# Side-chain recognition between a minibinder and a DUF296 domain-containing protein

The target, a DUF296 domain-containing protein from Alphaproteobacteria: MIADIATRFEPRSMRHPGPAAASRLVTASEPSARAALVVLPTGVDLLSGLVDAAGEAPAAVFTLLSGELSRCVHCLAAPDVTGRTVATYTDWLCFADATVLGGSATIGWSVDGARMVHSHAWFALPASGTLGGGHLDPARCIVGREGLRLRATFFEQIDVHQSPDLETNHAVFAPAAIGEPA

The starting design, a 92-residue minibinder: MSKLKLLYDDEVIANLLVEDEGDDVTVYVDFLDDVSPELIDFIEDSTVIMVGQLANYVAGKEADTVTIKYRDANGKPRTVVIDENGIRDEDN

This is the structural model for those sequences.
């Protein structure tokens, strides 16, 4: 989870989640968040499953608890050996039959207004007897046998948007007041 | 004690040794000799987080404290403790 990583670093900037409006719903808190256990059924892709689970919620965060991916597509951040950028990404790796050991996902909106899922997970690969992890491609990951179990928190008053202002820290929820342009 | 292998970008990069001591679990991350210091430095934080999650899986239980020990890119021993209060580096 992004919030867990942030606890090891300096506090976020003074910018609050969402805009500072005159309303008590303005932005800094979510008074009505709901928690639930979600089980995604075998055969769905992770993107479609999480979008369906979020329903009309403007944003949700998930913790991946346990289960199987019959197809696990992931990549990792890598050093940019050319020196042109601070980091690049590995190519996508596709594995069959990964056992999910943990992970996270956040559902929100792209700059184009499409529903968007960011997710990473760690898993065991029984065929090779190895452990791995990385950033998942939710559209190409397929839930396997036994389903995939997640803990969810659904928000009602907060969006998560991919925004040019994301560089100001991890204030992902801060620019995400409902109705504000990304 | 369980022994596992850690994968990065389709290659094994470390051996993991998991010690289960009741309510506490310790994981030793032993990066292979051919893993560059630049890569170790780059993946250090994500490796610690991932190994913390793996410790409960390997031990088959939810530990009260997970301790992760490894050598950083400069060969310096590092200890990270994960418990209900969060993640912290310990001084040596």
């Amino acid at each position: 989870m992004i919030a867990d990583i942030a606890t090891r670093f300096e506090p976020r900037s003074m910018r609050h989640p969402g805009p500072a409006a005159a309303s008590r719903l303005v932005t800094a808190s979510e008074p009505s968040a709901r928690a639930a256990l979600v089980v995604l059924p075998t055969g769905v892709d992770l993107l479609s499953g999480l979008v369906d689970a979020a329903g009309e919620a403007p944003a949700a965060v998930f913790t991946l608890l346990s289960g199987e991916l019959s197809r696990c597509v992931h990549c990792l951040a890598a050093p940019d050996v050319t020196g042109r950028t601070v980091a690049t990404y590995t190519d996508w790796l596709c594995f069959a039959d990964a056992t999910v050991l943990g992970g996270s996902a956040t559902i929100g909106w792209s700059v184009d207004g499409a529903r968007m899922v960011h997710s990473h997970a760690w898993f065991a690969l029984p065929a090779s007897g190895t452990l791995g992890g990385g950033h998942l491609d939710p559209a190409r990951c397929i839930v396997g046998r036994e389903g995939l179990r997640l803990r969810a928190t659904f928000f009602e008053q907060i969006d998560v948007h991919q925004s040019p202002d994301l560089e100001t820290n991890h204030a992902v929820f801060a620019p995400a007041a409902i109705g504000e342009p990304a | 004690m369980s022994k596992l292998k850690l994968l990065y970008d389709d290659e094994v990069i470390a051996n993991l040794l998991v010690e289960d001591e009741g309510d506490d679990v310790t994981v030793y991350v032993d990066f292979l000799d051919d893993v560059s210091p630049e890569l170790i430095d780059f993946i250090e934080d994500s490796t610690v987080i991932m190994v913390g999650q793996l410790a409960n899986y390997v031990a088959g239980k939810e530990a009260d404290t997970v301790t992760i020990k490894y050598r950083d890119a400069n060969g310096k021993p590092r200890t990270v403790v994960i418990d209900e209060n969060g993640i912290r580096d310990e001084d040596n």

The site combined an exposed strand edge with a largely nonpolar surface. The binder's first strand formed backbone hydrogen bonds with target Leu131, while its helix lay against target Leu101, Trp122 and Leu131 and reached the loop from Ala77 to Pro79. All structures and binding effects described here were computed, not measured, and may be mistaken. Mutations always refer to the binder, and each design was built on the running best.

Design 1. The starting design received p.Lys5Arg + p.Ile87Phe. Lys5 had paired through its backbone with target Leu131, and Ile87 had rested against target Arg8. The predicted verdict was an improved binder, which became the running best. Arg5 kept the pairing, hydrogen-bonded to the backbone of target Ser128 and met Thr130, while Phe87 lay against target Phe9. Either the polar or the aromatic contact may have helped, but their effects were not separated.

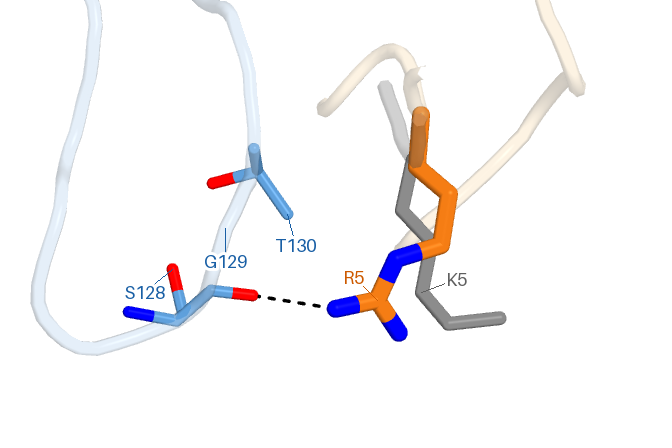
The p.Lys5Arg mutation beside target Ser128, Gly129 and Thr130, with the old side chain gray, the new one orange and target residues blue. The close-ups each come from a single predicted structure, whose polar contacts are dashed; only those that persist from model to model count as bonds in the text.

Design 2. In p.Phe42Trp + p.Glu44Asn + p.Asp45Leu + p.Phe87Tyr, the outgoing Phe42 had sat among target Met14, Ala77, Ala78, Pro79 and Ala87. Glu44 had grazed target Arg8, and Asp45 and Phe87 had contacted target Phe9. Introducing the set brought a steep decline in predicted binding, and it was dropped. The binder could not be placed reliably. The larger indole at position 42 may have crowded its site, although any of the mutations could have contributed.

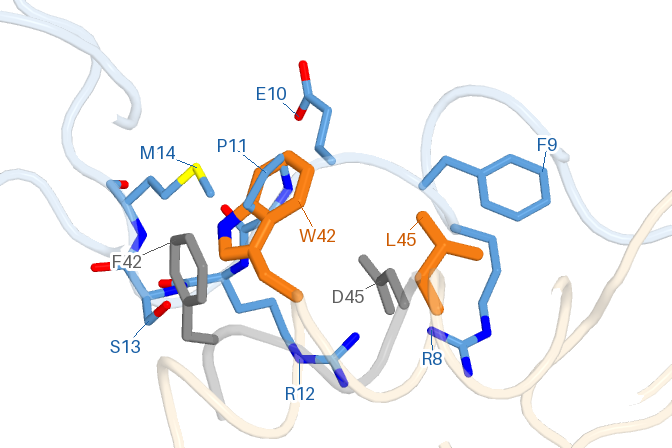
The p.Phe42Trp + p.Asp45Leu mutations, overlaid on the earlier pose, with target residues Arg8 to Met14.

Design 3. The single mutation p.Phe42Tyr added a hydroxyl to the ring held between target Met14 and the Ala77 to Pro79 loop. In simulations of the complex, the variant bound far less favorably than the running best and was not kept. No dependable binding geometry emerged. This nonpolar niche probably offered the hydroxyl too little room, or no partner to replace the water it would shed.

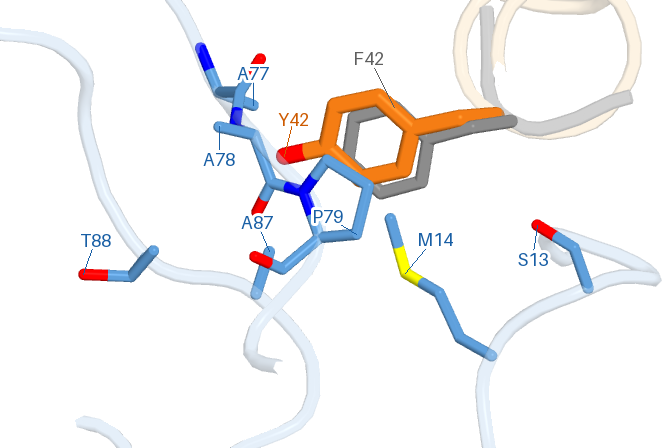
The p.Phe42Tyr mutation, overlaid on the earlier pose, with target Met14, Ala77, Ala78, Pro79 and Ala87.

Design 4. The pair p.Asp9Phe + p.Asn85Leu replaced polar loop residues that had touched target Thr90 and Ile2, respectively. Predicted affinity afterward was greatly reduced, and both were discarded. The modelled complex was too uncertain to yield contacts. Aspartate and asparagine often stabilize turns, so the hydrophobic replacements may have disturbed the binder's own loops.

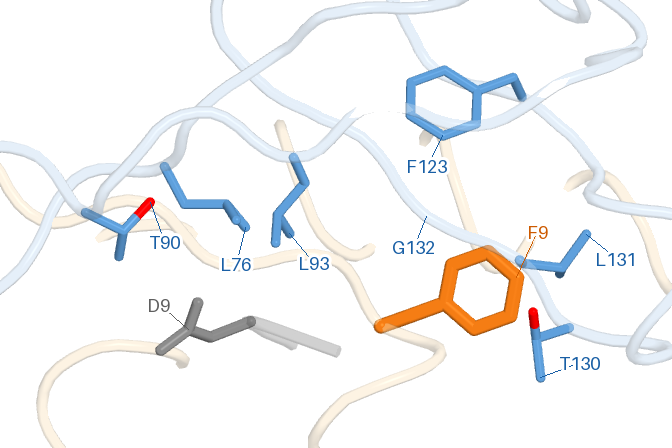
The p.Asp9Phe mutation, overlaid on the earlier pose, near target Leu76, Thr90 and Leu93.

Design 5. Next came p.Tyr57Ile + p.Asn85Val. Tyr57, on the helix, had covered target Leu101, Ala124 and Leu131, and Asn85 had met target Ile2. The computed verdict was a severely impaired binder, and the running best stood. The variant had no well-defined placement. A short, branched isoleucine plausibly failed to span the patch covered by the ring, though the valine could have shared responsibility.

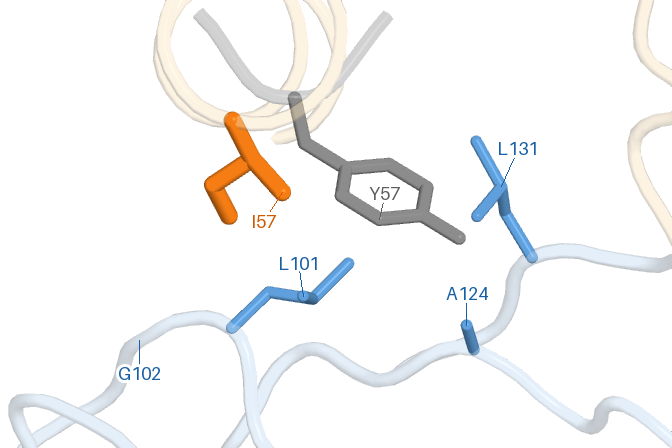
The p.Tyr57Ile mutation, overlaid on the earlier pose, with target Leu101, Ala124 and Leu131.

Design 6. With p.Phe42Val, a small aliphatic group replaced the ring that had contacted target Met14, Ala87 and the Ala77 to Pro79 loop. The result was a large decline in expected binding, and Phe42 stayed. New contacts could not be assigned with confidence. Hydrophobicity alone appeared insufficient, presumably because valine could not reach across the niche.

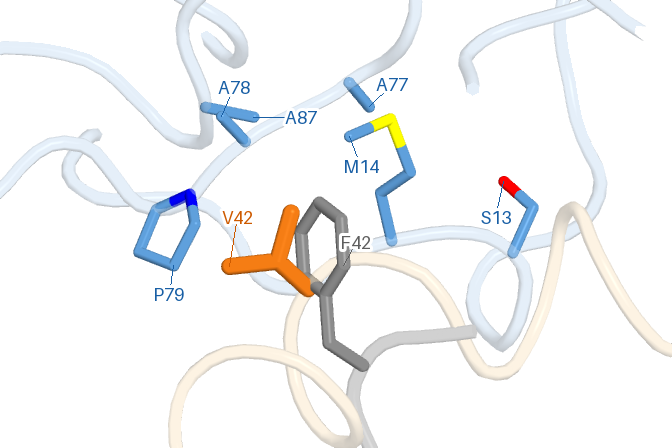
The p.Phe42Val mutation among target Met14, Ala77, Ala78, Pro79 and Ala87.

Design 7. The mutation p.Asn85Phe altered only the loop residue next to target Ile2. In the modelled complex, the variant bound about as favorably as the running best and was not adopted. The binder shifted, and Phe85 found no lasting partner. The asparagine thus seemed dispensable, which cast more suspicion on the mutations at positions 9 and 57 in designs 4 and 5.

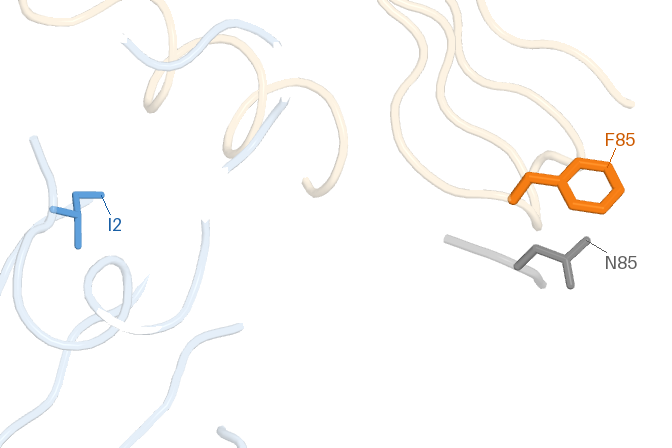
The p.Asn85Phe mutation with target Ile2.

Design 8. In p.Arg5Lys + p.Met50Ile, the outgoing arginine had engaged target Ser128, Thr130 and Leu131, and the methionine had leaned on target Trp122. Computed affinity was sharply reduced, and the pair was rejected. No trustworthy arrangement of the complex was obtained. Since lysine had supported strand pairing in the starting design, the likelier cause was the exchange of flexible methionine for β-branched isoleucine beside the target's indole.

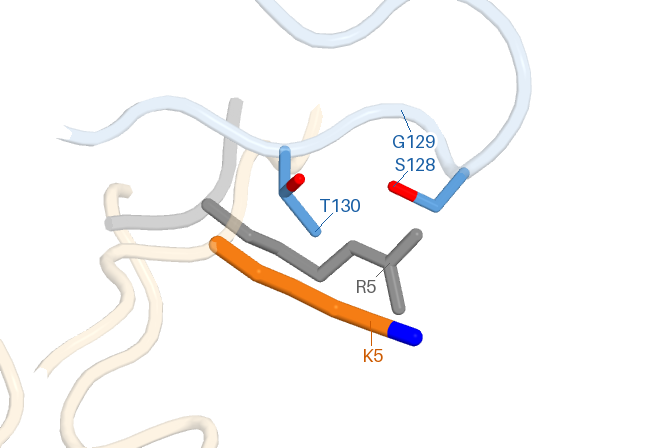
The p.Arg5Lys mutation beside target Ser128, Gly129 and Thr130.

Design 9. This design combined p.Leu6Phe + p.Asp9Asn + p.Phe42Asn + p.Phe87Trp. In that order, the old residues had brushed target Leu131, touched Thr90, filled the niche by Pro79 and met Phe9. The predicted verdict was a heavily impaired binder, and nothing was carried forward. Its position on the target was unresolved. A polar amide in place of Phe42 was a plausible cause, given that position's sensitivity, but was not tested alone.

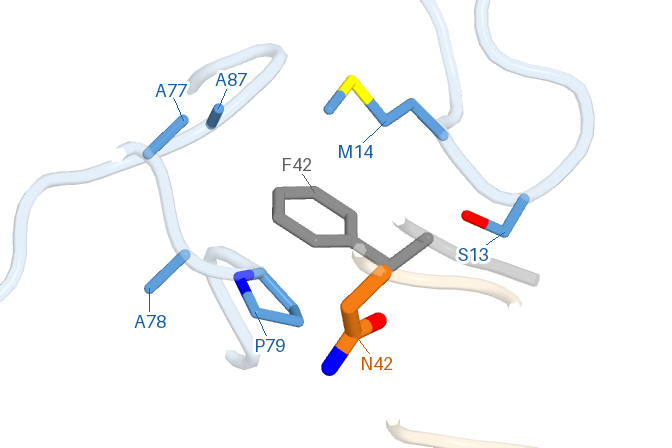
The p.Phe42Asn mutation, overlaid on the earlier pose, with target Met14, Ala77, Ala78 and Pro79.

Design 10. The mutation p.Leu4Trp enlarged a first-strand residue that had rested on target Leu131. Introducing it gave a large improvement in predicted binding and a new running best. Trp4 lay against target Ala124, Gly129 and Thr130. As the binder shifted, Arg5 gained a backbone hydrogen bond to target Gly129, and Leu16 and Met50 reached target Leu131, although binder Leu54 and Tyr57 lost some contacts. The flat ring probably suited the surface left open by the glycine and favored longer strand pairing.

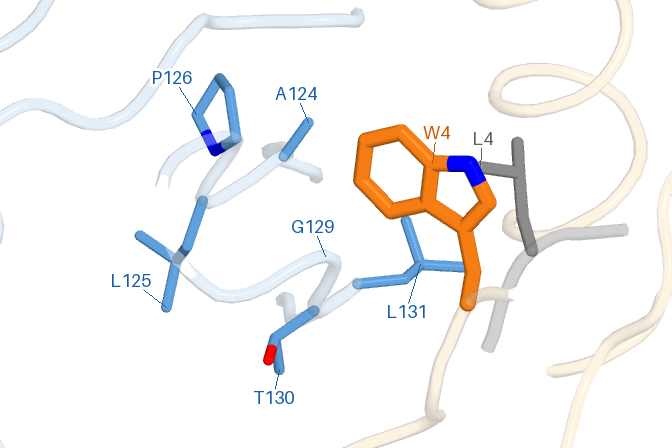
The p.Leu4Trp mutation with target Ala124, Gly129, Thr130 and Leu131.

Design 11. With p.Val48Ile, a helix residue lacking any persistent target contact grew by one carbon. In simulations, the variant bound about as favorably as the running best, so valine remained. The binder moved, Ile48 only skimmed target Arg8, and Phe42 lost contact with target Met14. The position seemed too peripheral for the added bulk to matter.

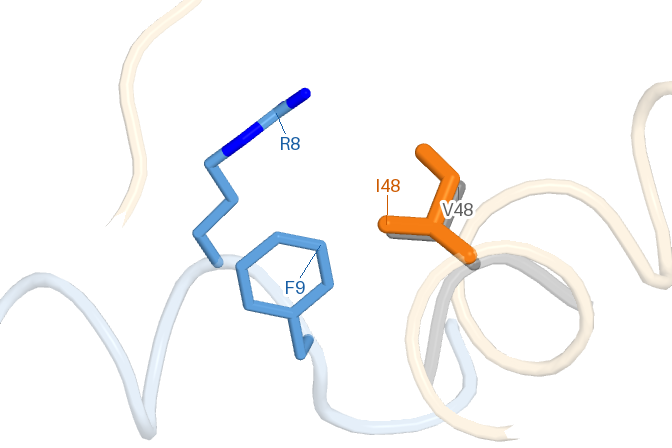
The p.Val48Ile mutation near target Arg8 and Phe9.

Design 12. The next set was p.Arg5Lys + p.Asp10Gly + p.Gln53Ala + p.Phe87Ile. Arg5 had hydrogen-bonded to target Ser128, Gly129 and Leu131, and Asp10 had touched target Leu93. Gln53 had contacted target Leu101 and Trp122, and Phe87 target Arg8 and Phe9. Predicted affinity was improved, and this became the running best. Lys5 kept the strand pairing without the bond to target Ser128, Ala53 still met target Leu101, and Gly10 and Ile87 made only glancing contacts. These sparser contacts did not explain the gain, and no single mutation could be credited. Both mutations of design 1 had now been reversed, so neither appeared essential in this background.

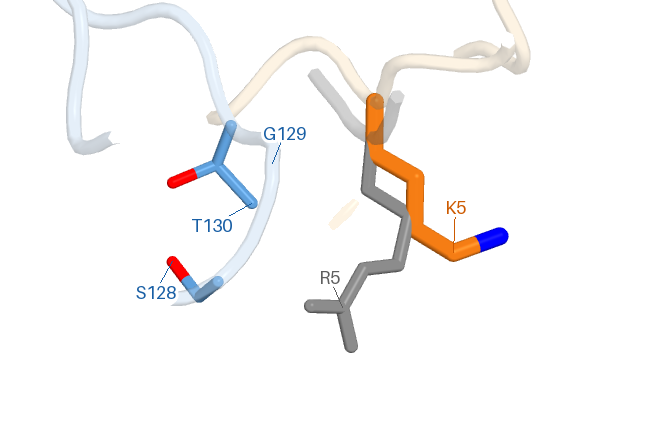
The p.Arg5Lys mutation with target Ser128, Gly129 and Thr130.

Design 13. The mutation p.Asp9His changed the loop residue lying against target Thr90. The computed verdict was a roughly equivalent binder, and Asp9 was retained. His9 contacted target Leu76, Thr90 and Leu93 and hydrogen-bonded to the backbone of Asp91. The cost of removing water from these polar groups may have offset the added contacts.

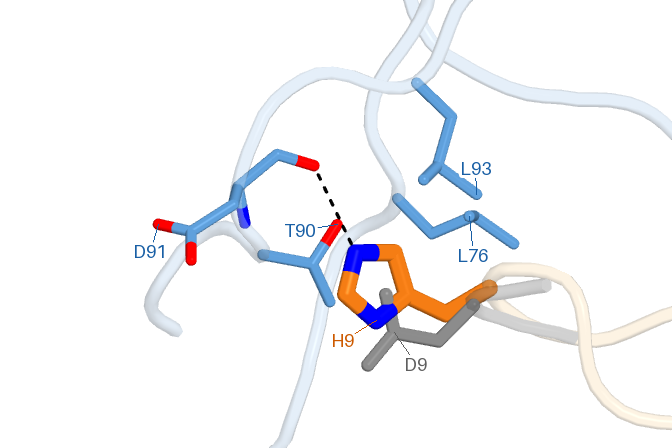
The p.Asp9His mutation among target Leu76, Thr90, Asp91 and Leu93.

Design 14. The pair p.Asp45Lys + p.Asp89Tyr removed acidic side chains that had, respectively, rested on target Ile5 and grazed target Arg12. It produced no appreciable shift in predicted binding and was set aside. The binder repositioned, and neither new residue held a stable contact, suggesting that these negative charges contributed little.

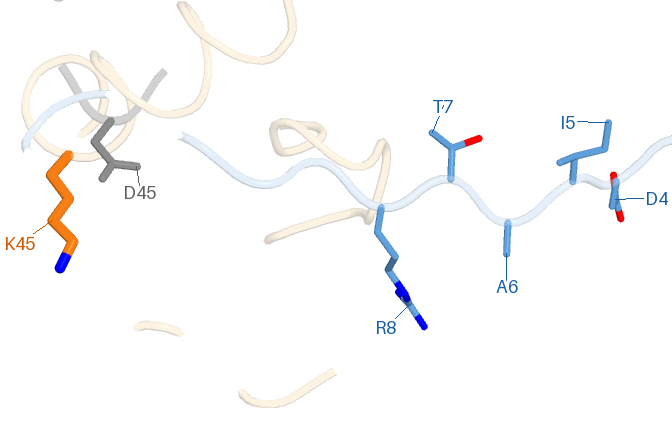
The p.Asp45Lys mutation near target residues Asp4 to Arg8.

Design 15. In p.Asp9Ser + p.Ile87His, the aspartate had contacted target Thr90 and the isoleucine had just reached target Phe9. The modelled variant bound about as favorably as the running best and did not replace it. In a shifted complex, Ser9 still met target Thr90, while His87 had no consistent partner. Position 9 apparently did not need a carboxylate.

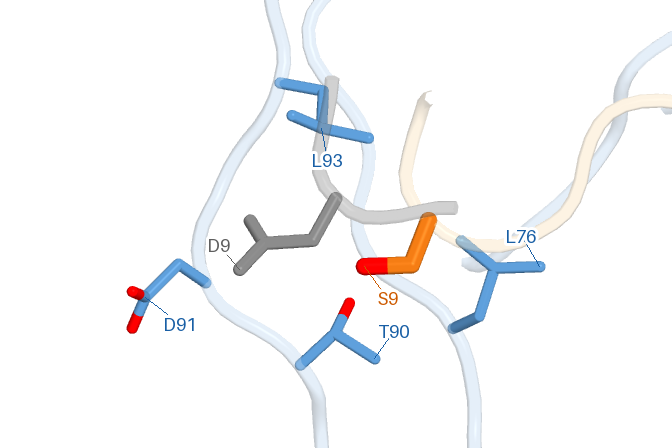
The p.Asp9Ser mutation with target Leu76, Thr90, Asp91 and Leu93.

Design 16. The combination p.Trp4Leu + p.Asn92Glu replaced the ring lying on target Ala124, Gly129 and Thr130, along with a terminal residue that had no regular contact. Predicted affinity was reduced, and the running best was kept. Leu4 touched target Gly129 and Leu131, and Glu92 remained unengaged. The binder shifted, gaining helix contacts with target Trp122 while Leu6 and Leu16 left target Leu131. In light of design 10, loss of the ring was the probable cause.

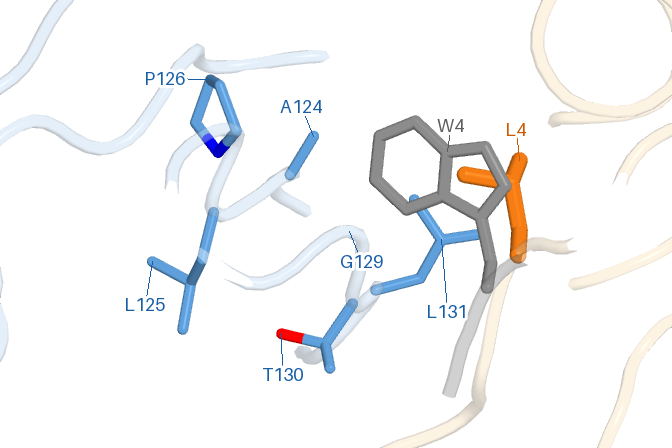
The p.Trp4Leu mutation with target Ala124, Gly129, Thr130 and Leu131.

Design 17. With p.Trp4Tyr, a phenol replaced the indole on target Ala124, Gly129 and Thr130. The predicted verdict was an essentially equivalent binder, and tryptophan stayed. Tyr4 held target Gly129 and Thr130 but not Ala124, and as the binder moved, Ala53 parted from target Leu101. An aromatic face over the target's glycine and threonine therefore seemed to be the important feature.

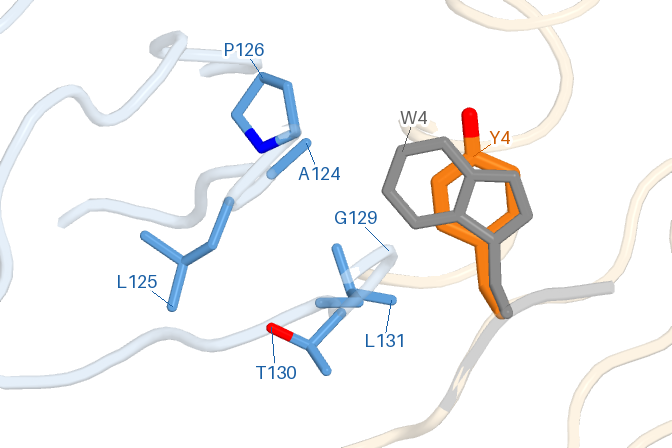
The p.Trp4Tyr mutation beside target Ala124, Gly129 and Thr130.

Design 18. The mutation p.Ala53Thr put a branched, hydroxyl-bearing side chain where alanine had touched target Leu101. Introducing it left computed binding about the same, and it was not adopted. Thr53 lay against target Trp122 and hydrogen-bonded to it. That bond may have been balanced by the lost leucine contact or by threonine's weaker preference for helices.

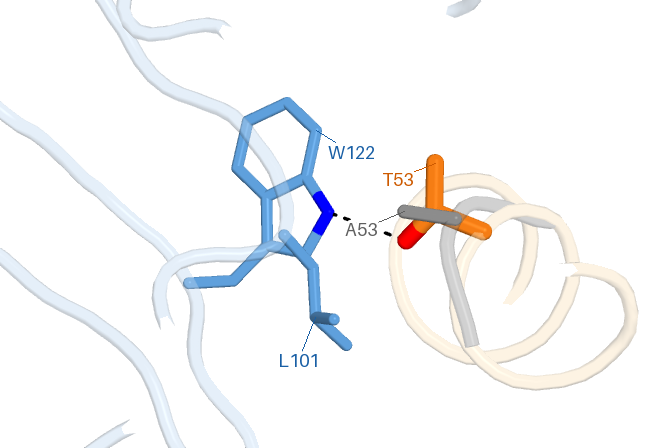
The p.Ala53Thr mutation with target Leu101 and Trp122.

The best design overall was design 12: MSKWKLLYDGEVIANLLVEDEGDDVTVYVDFLDDVSPELIDFIEDSTVIMVGALANYVAGKEADTVTIKYRDANGKPRTVVIDENGIRDEDN

It differed from the start by p.Leu4Trp + p.Asp10Gly + p.Gln53Ala and was predicted to bind far better, with a confidently modelled interface.

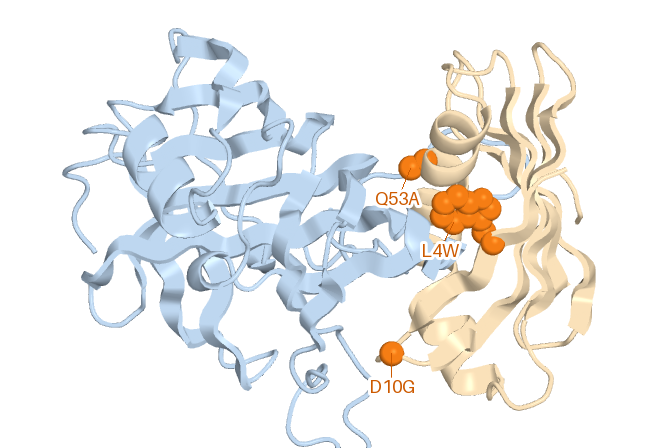
The final complex, with the target pale blue, the binder pale orange and the side chains that differ from the start as orange spheres.

For this target, the predictions favored a binder strand that paired with target Gly129 and Leu131 through the backbone of positions 5 and 7, next to tryptophan or tyrosine at position 4. They also favored phenylalanine at position 42 against the target's Ala77 to Pro79 loop. In the best design, binder Leu6, Leu16, Met50 and Leu54 surrounded target Leu131, Ile49 and Met50 met target Trp122, and Tyr57 covered target Thr99, Leu101 and Ala124. The case for keeping a flexible methionine at 50 and a ring at 57 rested on paired mutations and was less certain.

The predictions argued against leucine at position 4, tyrosine or valine at 42 and, more tentatively, isoleucine at 50 or 57 and phenylalanine at 9. They tolerated aspartate, histidine or serine at 9 and alanine or threonine at 53, where added hydrogen bonds brought no clear predicted gain. Overall, they favored well-fitted aromatic and aliphatic side chains around a paired strand.